The target, a bacterial MaoC family dehydratase: MLDRTLIGHRFPPFQVELEKGRLRLFAKAIGETNPIYTDEDAARTAGYRSLPMPPTYPFCLGKDIPDPFDTLHLFGLDFAEILHGEQSFRYRLPACAGDTLYGQKRVSDIYARKNGALEFIVVVTEFKDGEGRVVCEAEQTIVVQRRAGS

The starting design, an 87-residue minibinder: SAPYDKPIRVVLVLLLRPLTRRELEALALRLAREAMGGEEPTHRLFNVISPELAEELGIAAVGRFRFPSGTEVFVIFIPDGVSVKDD

The predicted pose of the binder on its target:
């Protein structure tokens, strides 16, 4: 049902600057109490140049792209066909306020379960620093279910 | 060392209709339990994000649940034009 030839499809790259204000707001929103994420003096005492990016923050980094629903549009999906998504993150390097990250999303895998009743799209966004080093990878799994009586 | 050494999982929920705080909190707990095979969290936190911050962050509400293994599960509600309502 889903077009498996789209495995490997790459979306347009984007960039984002990590801003102290937004990092603090995110830390507050997720209930993070470690002062390194909100207090620059605490962060510097811990060895960071400035406020480090919280582990789940990459979720926010792709929302300002021109087409935030590009995956759905690529596959011709209706919102009603999406059950939910899950994300995981793999970090290789720290990133802090003032850094610019360069992101690019790709379709990593497409598979089915329960005789095709559930289909899965795996999308990976790779974030690099200004020197081309991988900072983190954000993996999102989108669960698609065909509506009964389609 | 690594910036974050504990396992972290994120469940993303797109809000297609307005829900109350109580409904969102119950859904968040249920989804966190399901993600962890039915285990009960040892700690939980649930925040409804103000409209101004929700627009800025793309987050309407967040559930944060810690499990005995040390794994944390975040359940993030995406507003997509729909807001959390009062009871």

The site combined a strand edge with a neighboring helical surface. In the binder's first strand, Val10 and Leu12 made backbone hydrogen bonds to target Gln87 and Gly85, and Arg9 formed a salt bridge with target Glu86. Nonpolar binder side chains covered target Leu25, Phe26, Ala29, Ile30 and Phe59. All structures and binding effects described here were computed, and none was measured.

## Design 1: Leu14Tyr

Leu14Tyr left predicted binding unchanged from the start. In the binder's first strand, leucine had rested against target Phe79. Tyrosine kept that contact and reached target Ile82, while binder Leu12 picked up target Gln140. The extra contact brought no evident benefit, and the starting design remained the running best.

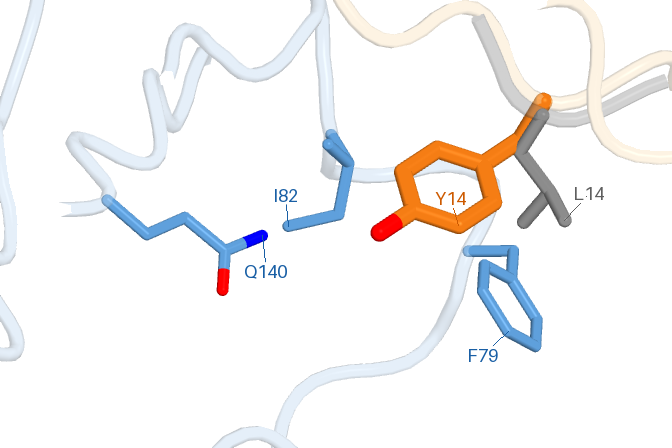
Leu14Tyr, with the old side chain in gray, the new one in orange, and target Phe79, Ile82 and Gln140 in blue. Only one of the repeated predictions is pictured each time, with dashes for its possible hydrogen bonds; a bond that most other predictions lack is treated as absent in the text.

## Design 2: Arg64His + Phe74Ile

Predicted affinity fell with Arg64His + Phe74Ile. Arg64, in the binder's third strand, had hydrogen-bonded to the backbone of target Ile30 and Gly31 and formed a salt bridge with target Glu32. Phe74, in the fourth strand, had covered target Ile30 and Thr56.

The variant could not be placed reliably on the target, so its contacts were unknown. A shorter, mostly neutral histidine would probably give up the salt bridge, and isoleucine would fill less space than phenylalanine, but neither change was tested alone. Both were dropped.

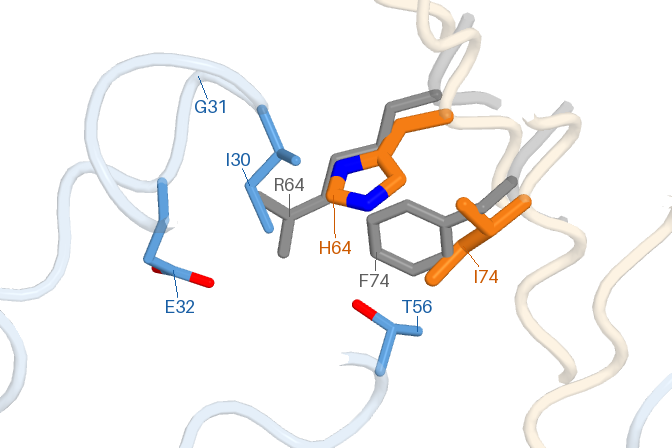
Arg64His + Phe74Ile with target Ile30, Gly31, Glu32 and Thr56.

## Design 3: Val11Ile + Ile49Leu

Val11Ile + Ile49Leu gave a large predicted gain. In the binder's first strand, Val11 had only grazed target His84, Gly85 and Glu86, whereas the longer isoleucine settled against His84. Binder loop residue 49 touched target Ala29 both before and after. Elsewhere, binder Glu56 gained a salt bridge to target Arg22, binder Ile8 left target Pro55, and binder Arg64 lost its hydrogen bond to target Gly31.

Added nonpolar surface at 11, a better-fitting branch at 49 or the new salt bridge could each have contributed. The pair was carried forward in the new running best.

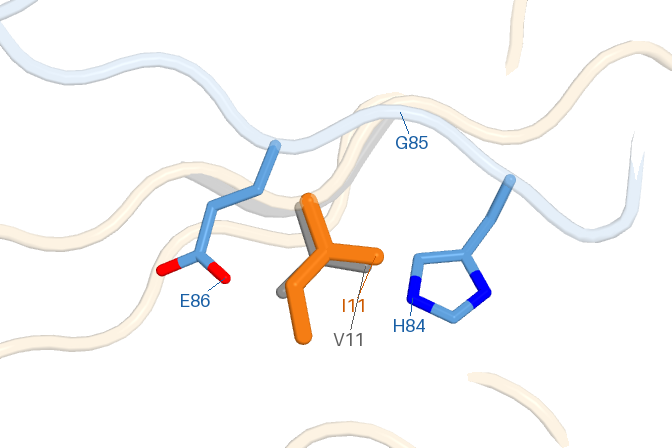
Val11Ile with target His84, Gly85 and Glu86.

## Design 4: Leu14Pro + Lys85Ser

With Leu14Pro + Lys85Ser, predicted affinity stayed level with the running best. Proline touched target Phe79 and Ile82, where leucine had touched Phe79, and binder loop residue 85 had no lasting contact in either form. Binder Ile8 and Leu57 gained contacts with target Pro55 and Cys60, respectively. Proline lacks a backbone NH and often disrupts strands, so its tolerance suggested that position 14 lay outside the essential pairing. Neither substitution was kept.

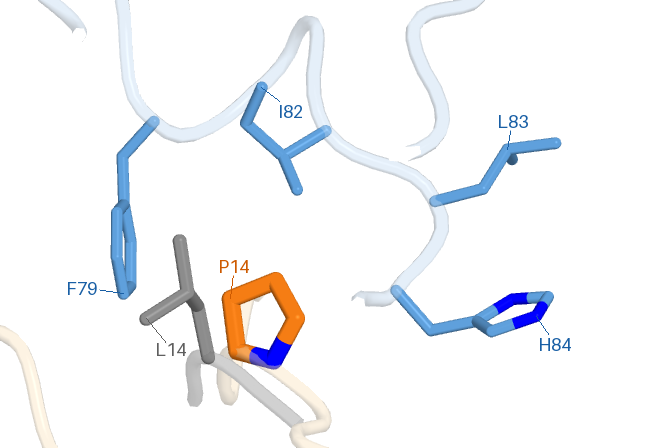
Leu14Pro with target Phe79, Ile82, Leu83 and His84.

## Design 5: Arg9Asp

Arg9Asp reduced predicted binding. The first-strand arginine had formed a salt bridge with target Glu86, while aspartate only skimmed target Gln87 and Ser88. Binder Ile8 gained contact with target Pro55 and a backbone hydrogen bond to target Phe89, but these did not compensate. The likely cost was replacing a long, positive side chain with a short, negative one near a target carboxylate. Arg9 was retained.

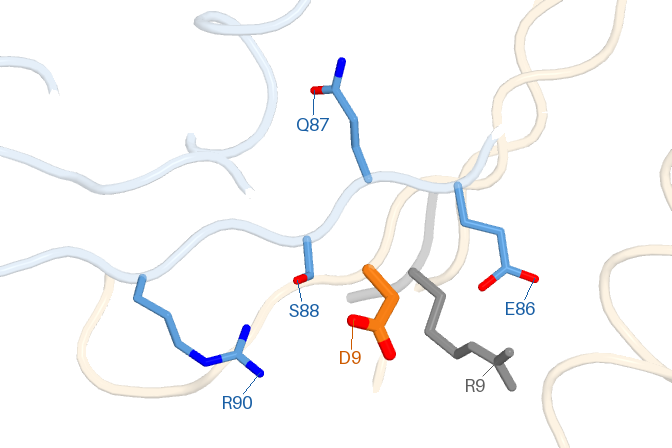
Arg9Asp with target Glu86, Gln87, Ser88 and Arg90.

## Design 6: Ile59Glu

Predicted affinity was far lower with Ile59Glu. From the loop after the binder's second helix, isoleucine had lain against target Phe26 and Phe59. Glutamate kept only the contact with target Phe59. Besides losing hydrophobic contact, it probably paid to shed water from its charge beside aromatic rings that offered no counter-charge. The substitution was discarded.

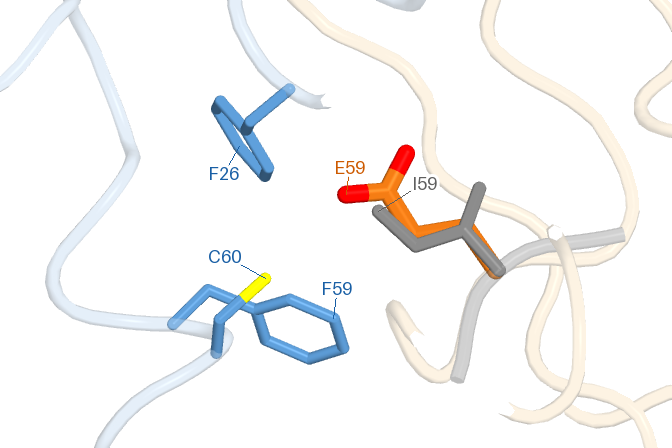
Ile59Glu with target Phe26, Phe59 and Cys60.

## Design 7: Leu49Tyr

Leu49Tyr produced a large predicted loss. Tyrosine kept this loop position's contact with target Ala29 and added a hydrogen bond to its backbone, but the binder shifted on the target. Binder Asn47 lost its own hydrogen bond to Ala29, binder Glu56 lost a backbone hydrogen bond with target Arg22, and the side chain of binder Leu12 no longer rested on target Gly85.

New contacts from binder Ile8, Leu16 and Glu56 to target Pro55, Ile82 and Leu25, respectively, did not offset this. The ring was probably too bulky for a spot that had accommodated isoleucine and leucine. Leu49 stayed.

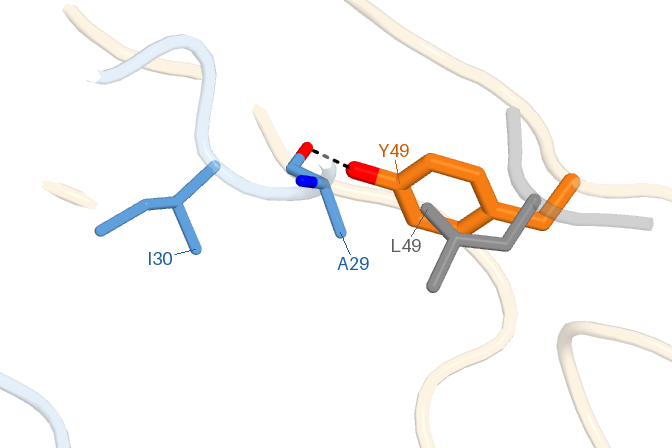
Leu49Tyr with target Ala29 and Ile30.

## Design 8: Ile78Tyr

Ile78Tyr made no appreciable difference to predicted binding. Either side chain at this fourth-strand position leaned on target Phe59. Binder Leu45 lost contact with target Gly31, and binder Glu56 lost its salt bridge and backbone hydrogen bond with target Arg22, which suggested that those links were not decisive on their own. The running best kept Ile78.

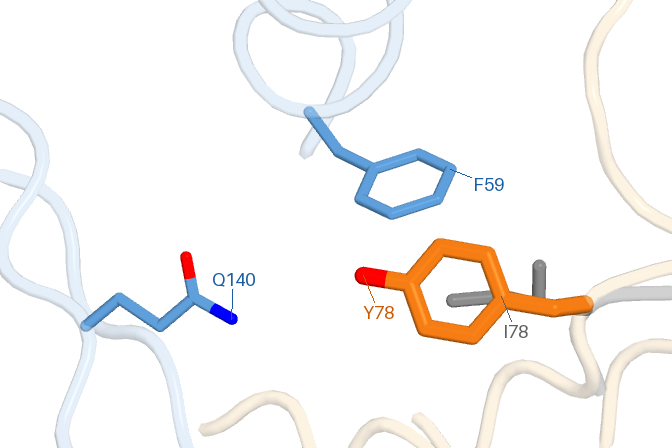
Ile78Tyr with target Phe59 and Gln140.

## Design 9: Leu53Asp

Predicted affinity rose with Leu53Asp. In the binder's second helix, aspartate touched target Leu25 as leucine had, and nearby binder Glu56 also came against Leu25. Trading a hydrophobic side chain for a charged one beside a leucine would not usually help, and aspartate showed no new polar partner. A small adjustment of the helix was possible, but the contacts did not clearly explain the result. This design became the running best.

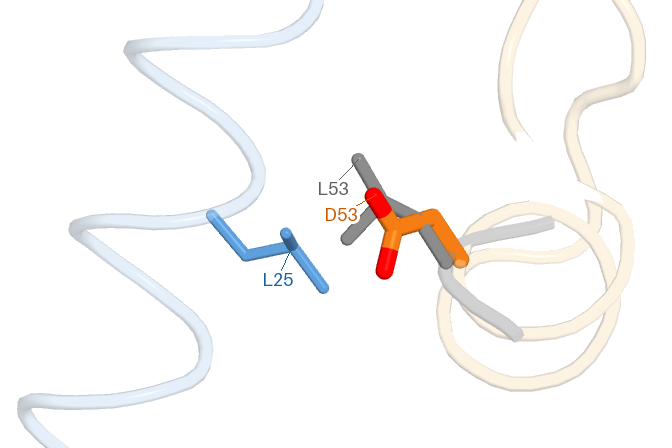
Leu53Asp with target Leu25.

## Design 10: Pro3Asp + Asp80Met

Pro3Asp + Asp80Met improved predicted binding. Position 3, in the binder's N-terminal loop, remained marginal: proline had brushed target Tyr37 and Tyr48, and aspartate brushed target Tyr37 and Pro55. At binder loop position 80, aspartate had met target Phe79, while methionine reached both Phe79 and Phe69. Binder Ala2 and Tyr4 also gained contacts with target Tyr37 and Pro94, respectively.

A flexible, nonpolar methionine plausibly suited the aromatic rings better than a carboxylate, although the changes near the N-terminus could also have mattered. Both substitutions entered the running best.

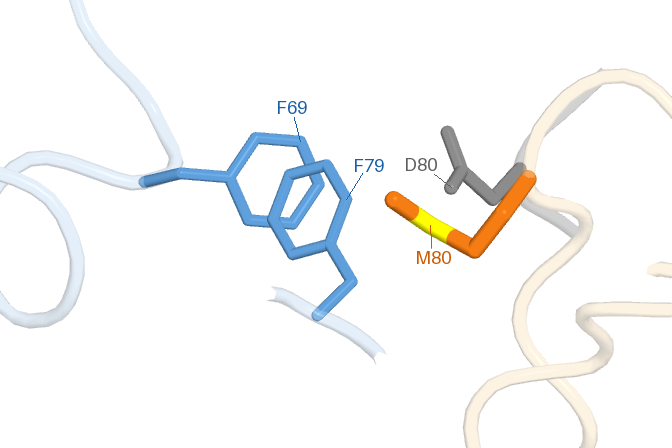
Asp80Met with target Phe69 and Phe79.

## Design 11: Leu14Ser

Predicted binding was unchanged by Leu14Ser. In the running best, this first-strand leucine contacted target Phe79 and Ile82, whereas serine scarcely reached Phe79. Together with the tyrosine and proline variants, this implied that the side chain at 14 contributed little. Serine was not adopted.

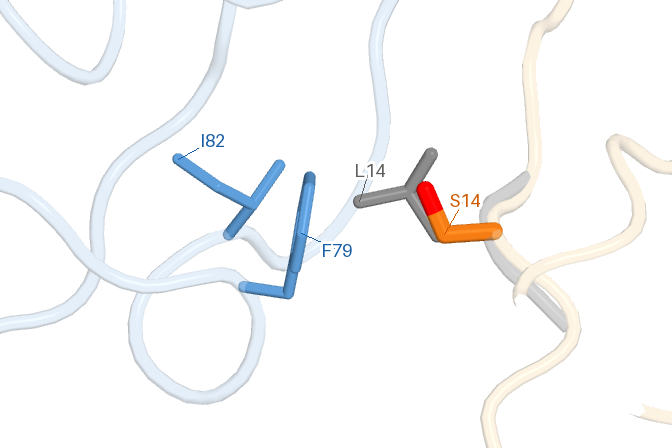
Leu14Ser with target Phe79 and Ile82.

## Design 12: Ala2Arg + Leu12His

Ala2Arg + Leu12His yielded neither a predicted gain nor a loss. In the binder's N-terminal loop, Ala2 had touched target Tyr37 and made a backbone hydrogen bond with target Tyr48, but arginine found no stable partner. Binder Asp3 gained contact and a hydrogen bond with target Tyr37 while approaching the like charge of target Glu32, and binder Tyr4 left target Pro94.

In the first strand, His12 preserved leucine's backbone hydrogen bond to target Gly85 and its contacts with target Phe59 and Gly85. It exchanged target Gln87 for Glu86 and Gln140, hydrogen-bonding to the latter. Opposing effects may have cancelled, or all may have been small. The pair was set aside.

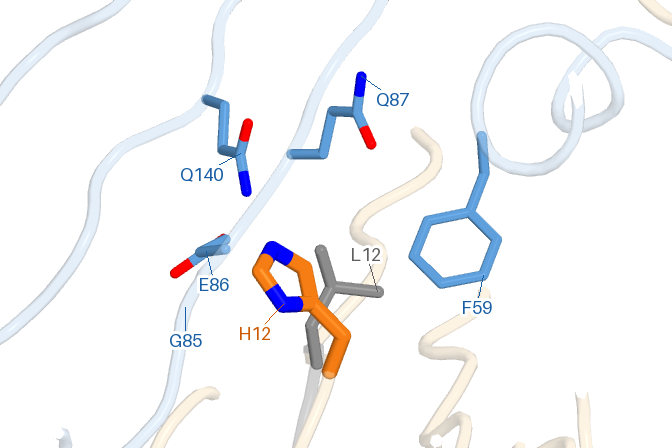
Leu12His with target Phe59, Gly85, Glu86, Gln87 and Gln140.

## Design 13: Ile76Phe

Predicted affinity was higher with Ile76Phe. From the binder's fourth strand, isoleucine had reached only target Phe59, while phenylalanine spanned target Phe26, Ile30 and Phe59. Binder Glu56 also gained a backbone hydrogen bond with target Arg22. The larger ring appeared to fill spare room in this hydrophobic patch, where it had aromatic neighbors and no polar group to bury. It was carried forward in the running best.

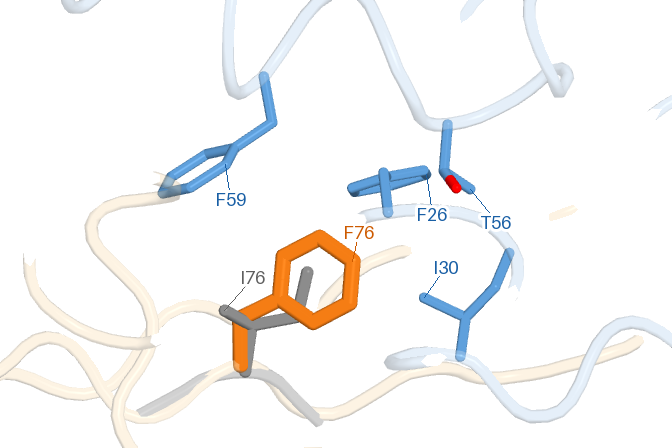
Ile76Phe with target Phe26, Ile30, Thr56 and Phe59.

## Design 14: Ile8Val + Gly58Met

After Ile8Val + Gly58Met, predicted affinity was about the same. In the binder's first strand, the shorter valine gave up contact with target Pro55 and only grazed target Thr56 and Ser88. Binder loop residue Gly58 had lain at the fringe of target Phe59 and Lys63, and methionine extended over target Lys63, Pro68 and Phe69. A gain there might have balanced a loss at 8, but the effects were not separated. Neither was kept.

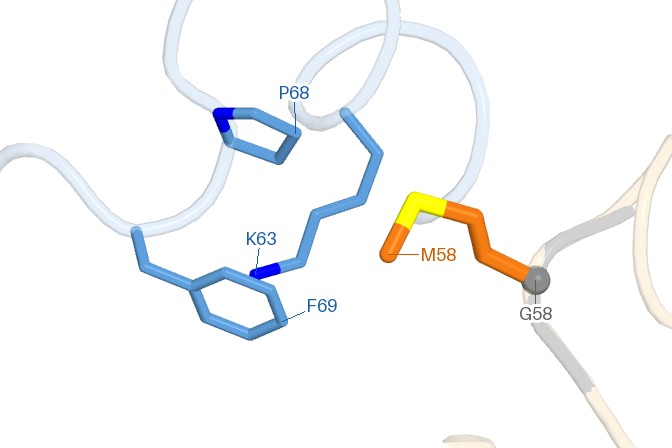
Gly58Met with target Lys63, Pro68 and Phe69.

## Design 15: Leu16Ser

Leu16Ser left predicted affinity essentially where it was. This binder loop leucine had touched target Phe79, while serine made no persistent contact. Binder Glu55 gained a backbone hydrogen bond with target Lys63. As at position 14, an individual contact with target Phe79 seemed dispensable. The running best stood.

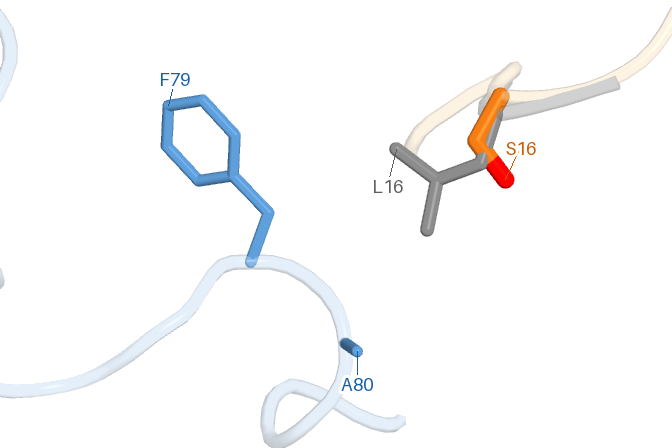
Leu16Ser with target Phe79 and Ala80.

## Design 16: Leu14Pro + Leu45Phe

Predicted binding held steady with Leu14Pro + Leu45Phe. Proline traded leucine's contacts with target Phe79 and Ile82 for glancing ones with target Ile82, Leu83 and His84. In the binder's second strand, Leu45 had hardly reached target Gly31, whereas phenylalanine lay across target Ala29, Ile30 and Gly31. Given the earlier tolerance at 14, the wider coverage at 45 probably added little. The pair was not carried forward.

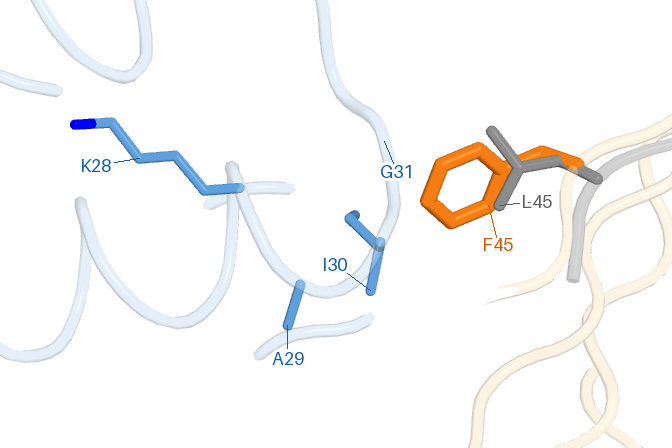
Leu45Phe with target Lys28, Ala29, Ile30 and Gly31.

## Design 17: Phe74Trp

Phe74Trp had no clear effect on predicted affinity. In the binder's fourth strand, tryptophan covered target Ile30 and Thr56, as phenylalanine had. Binder Ile8, Arg9 and Arg64 gained close contacts with target Thr56, Glu86 and Ile30, respectively, but binder Val10 lost target Phe89 and binder Phe76 lost target Ile30. The larger ring seemed merely to redistribute the packing, and Phe74 was retained.

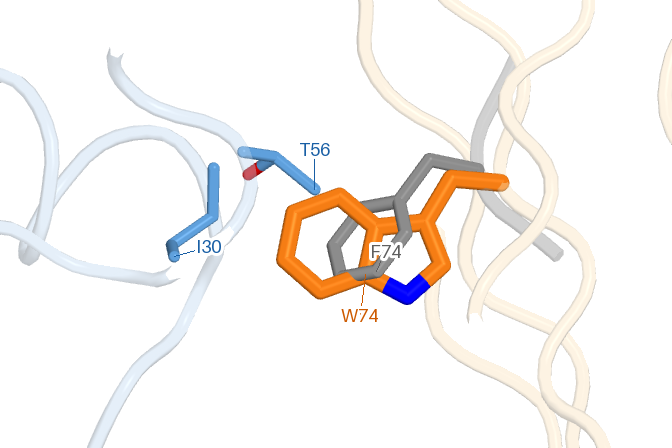
Phe74Trp with target Ile30 and Thr56.

## The resulting binder

Design 13 was the best overall, with far higher predicted affinity than the start and a confidently modelled interface. It carried Pro3Asp + Val11Ile + Ile49Leu + Leu53Asp + Ile76Phe + Asp80Met.

Its sequence: SADYDKPIRVILVLLLRPLTRRELEALALRLAREAMGGEEPTHRLFNVLSPEDAEELGIAAVGRFRFPSGTEVFVFFIPMGVSVKDD

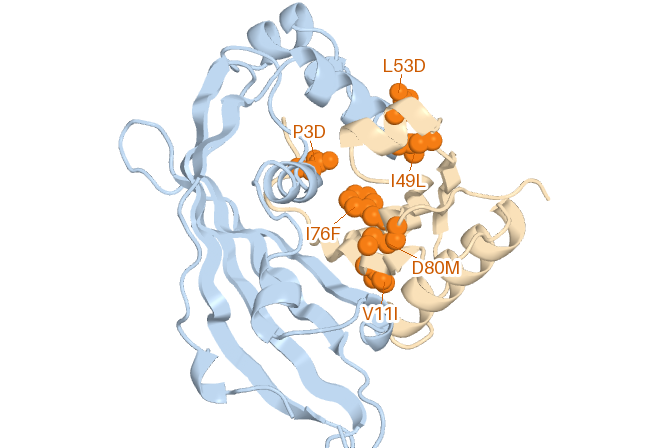
The whole complex, with the target in pale blue, the binder in pale orange, and side chains that differ from the start as orange spheres.

## What the predictions favored

The predictions favored a binder that paired with the target's strand edge and covered the adjacent hydrophobic patch. Binder positions 10 and 12 supplied backbone hydrogen bonds to target Gln87 and Gly85, flanked by a positive side chain at 9 for target Glu86. The patch of target Phe26, Ile30 and Phe59 was best served by a nonpolar residue at binder position 59 and phenylalanine at 76, surrounded by binder Leu57, Val62, an aromatic ring at 74, and isoleucine or tyrosine at 78. Binder Asn47 and Arg64 hydrogen-bonded to the target backbone beside this patch, with Arg64 also meeting target Glu32.

Binder Ile11 with Leu49, and Asp3 with Met80, were favored as pairs, while Asp53 was favored alone for unclear reasons. Binder positions 14 and 16 tolerated serine, and designs with extra contact at 45 or 58 brought no net predicted gain. The changes to avoid were a negative charge at binder position 59 or 9, a ring as bulky as tyrosine at 49, and shrinking Arg64 and Phe74 together.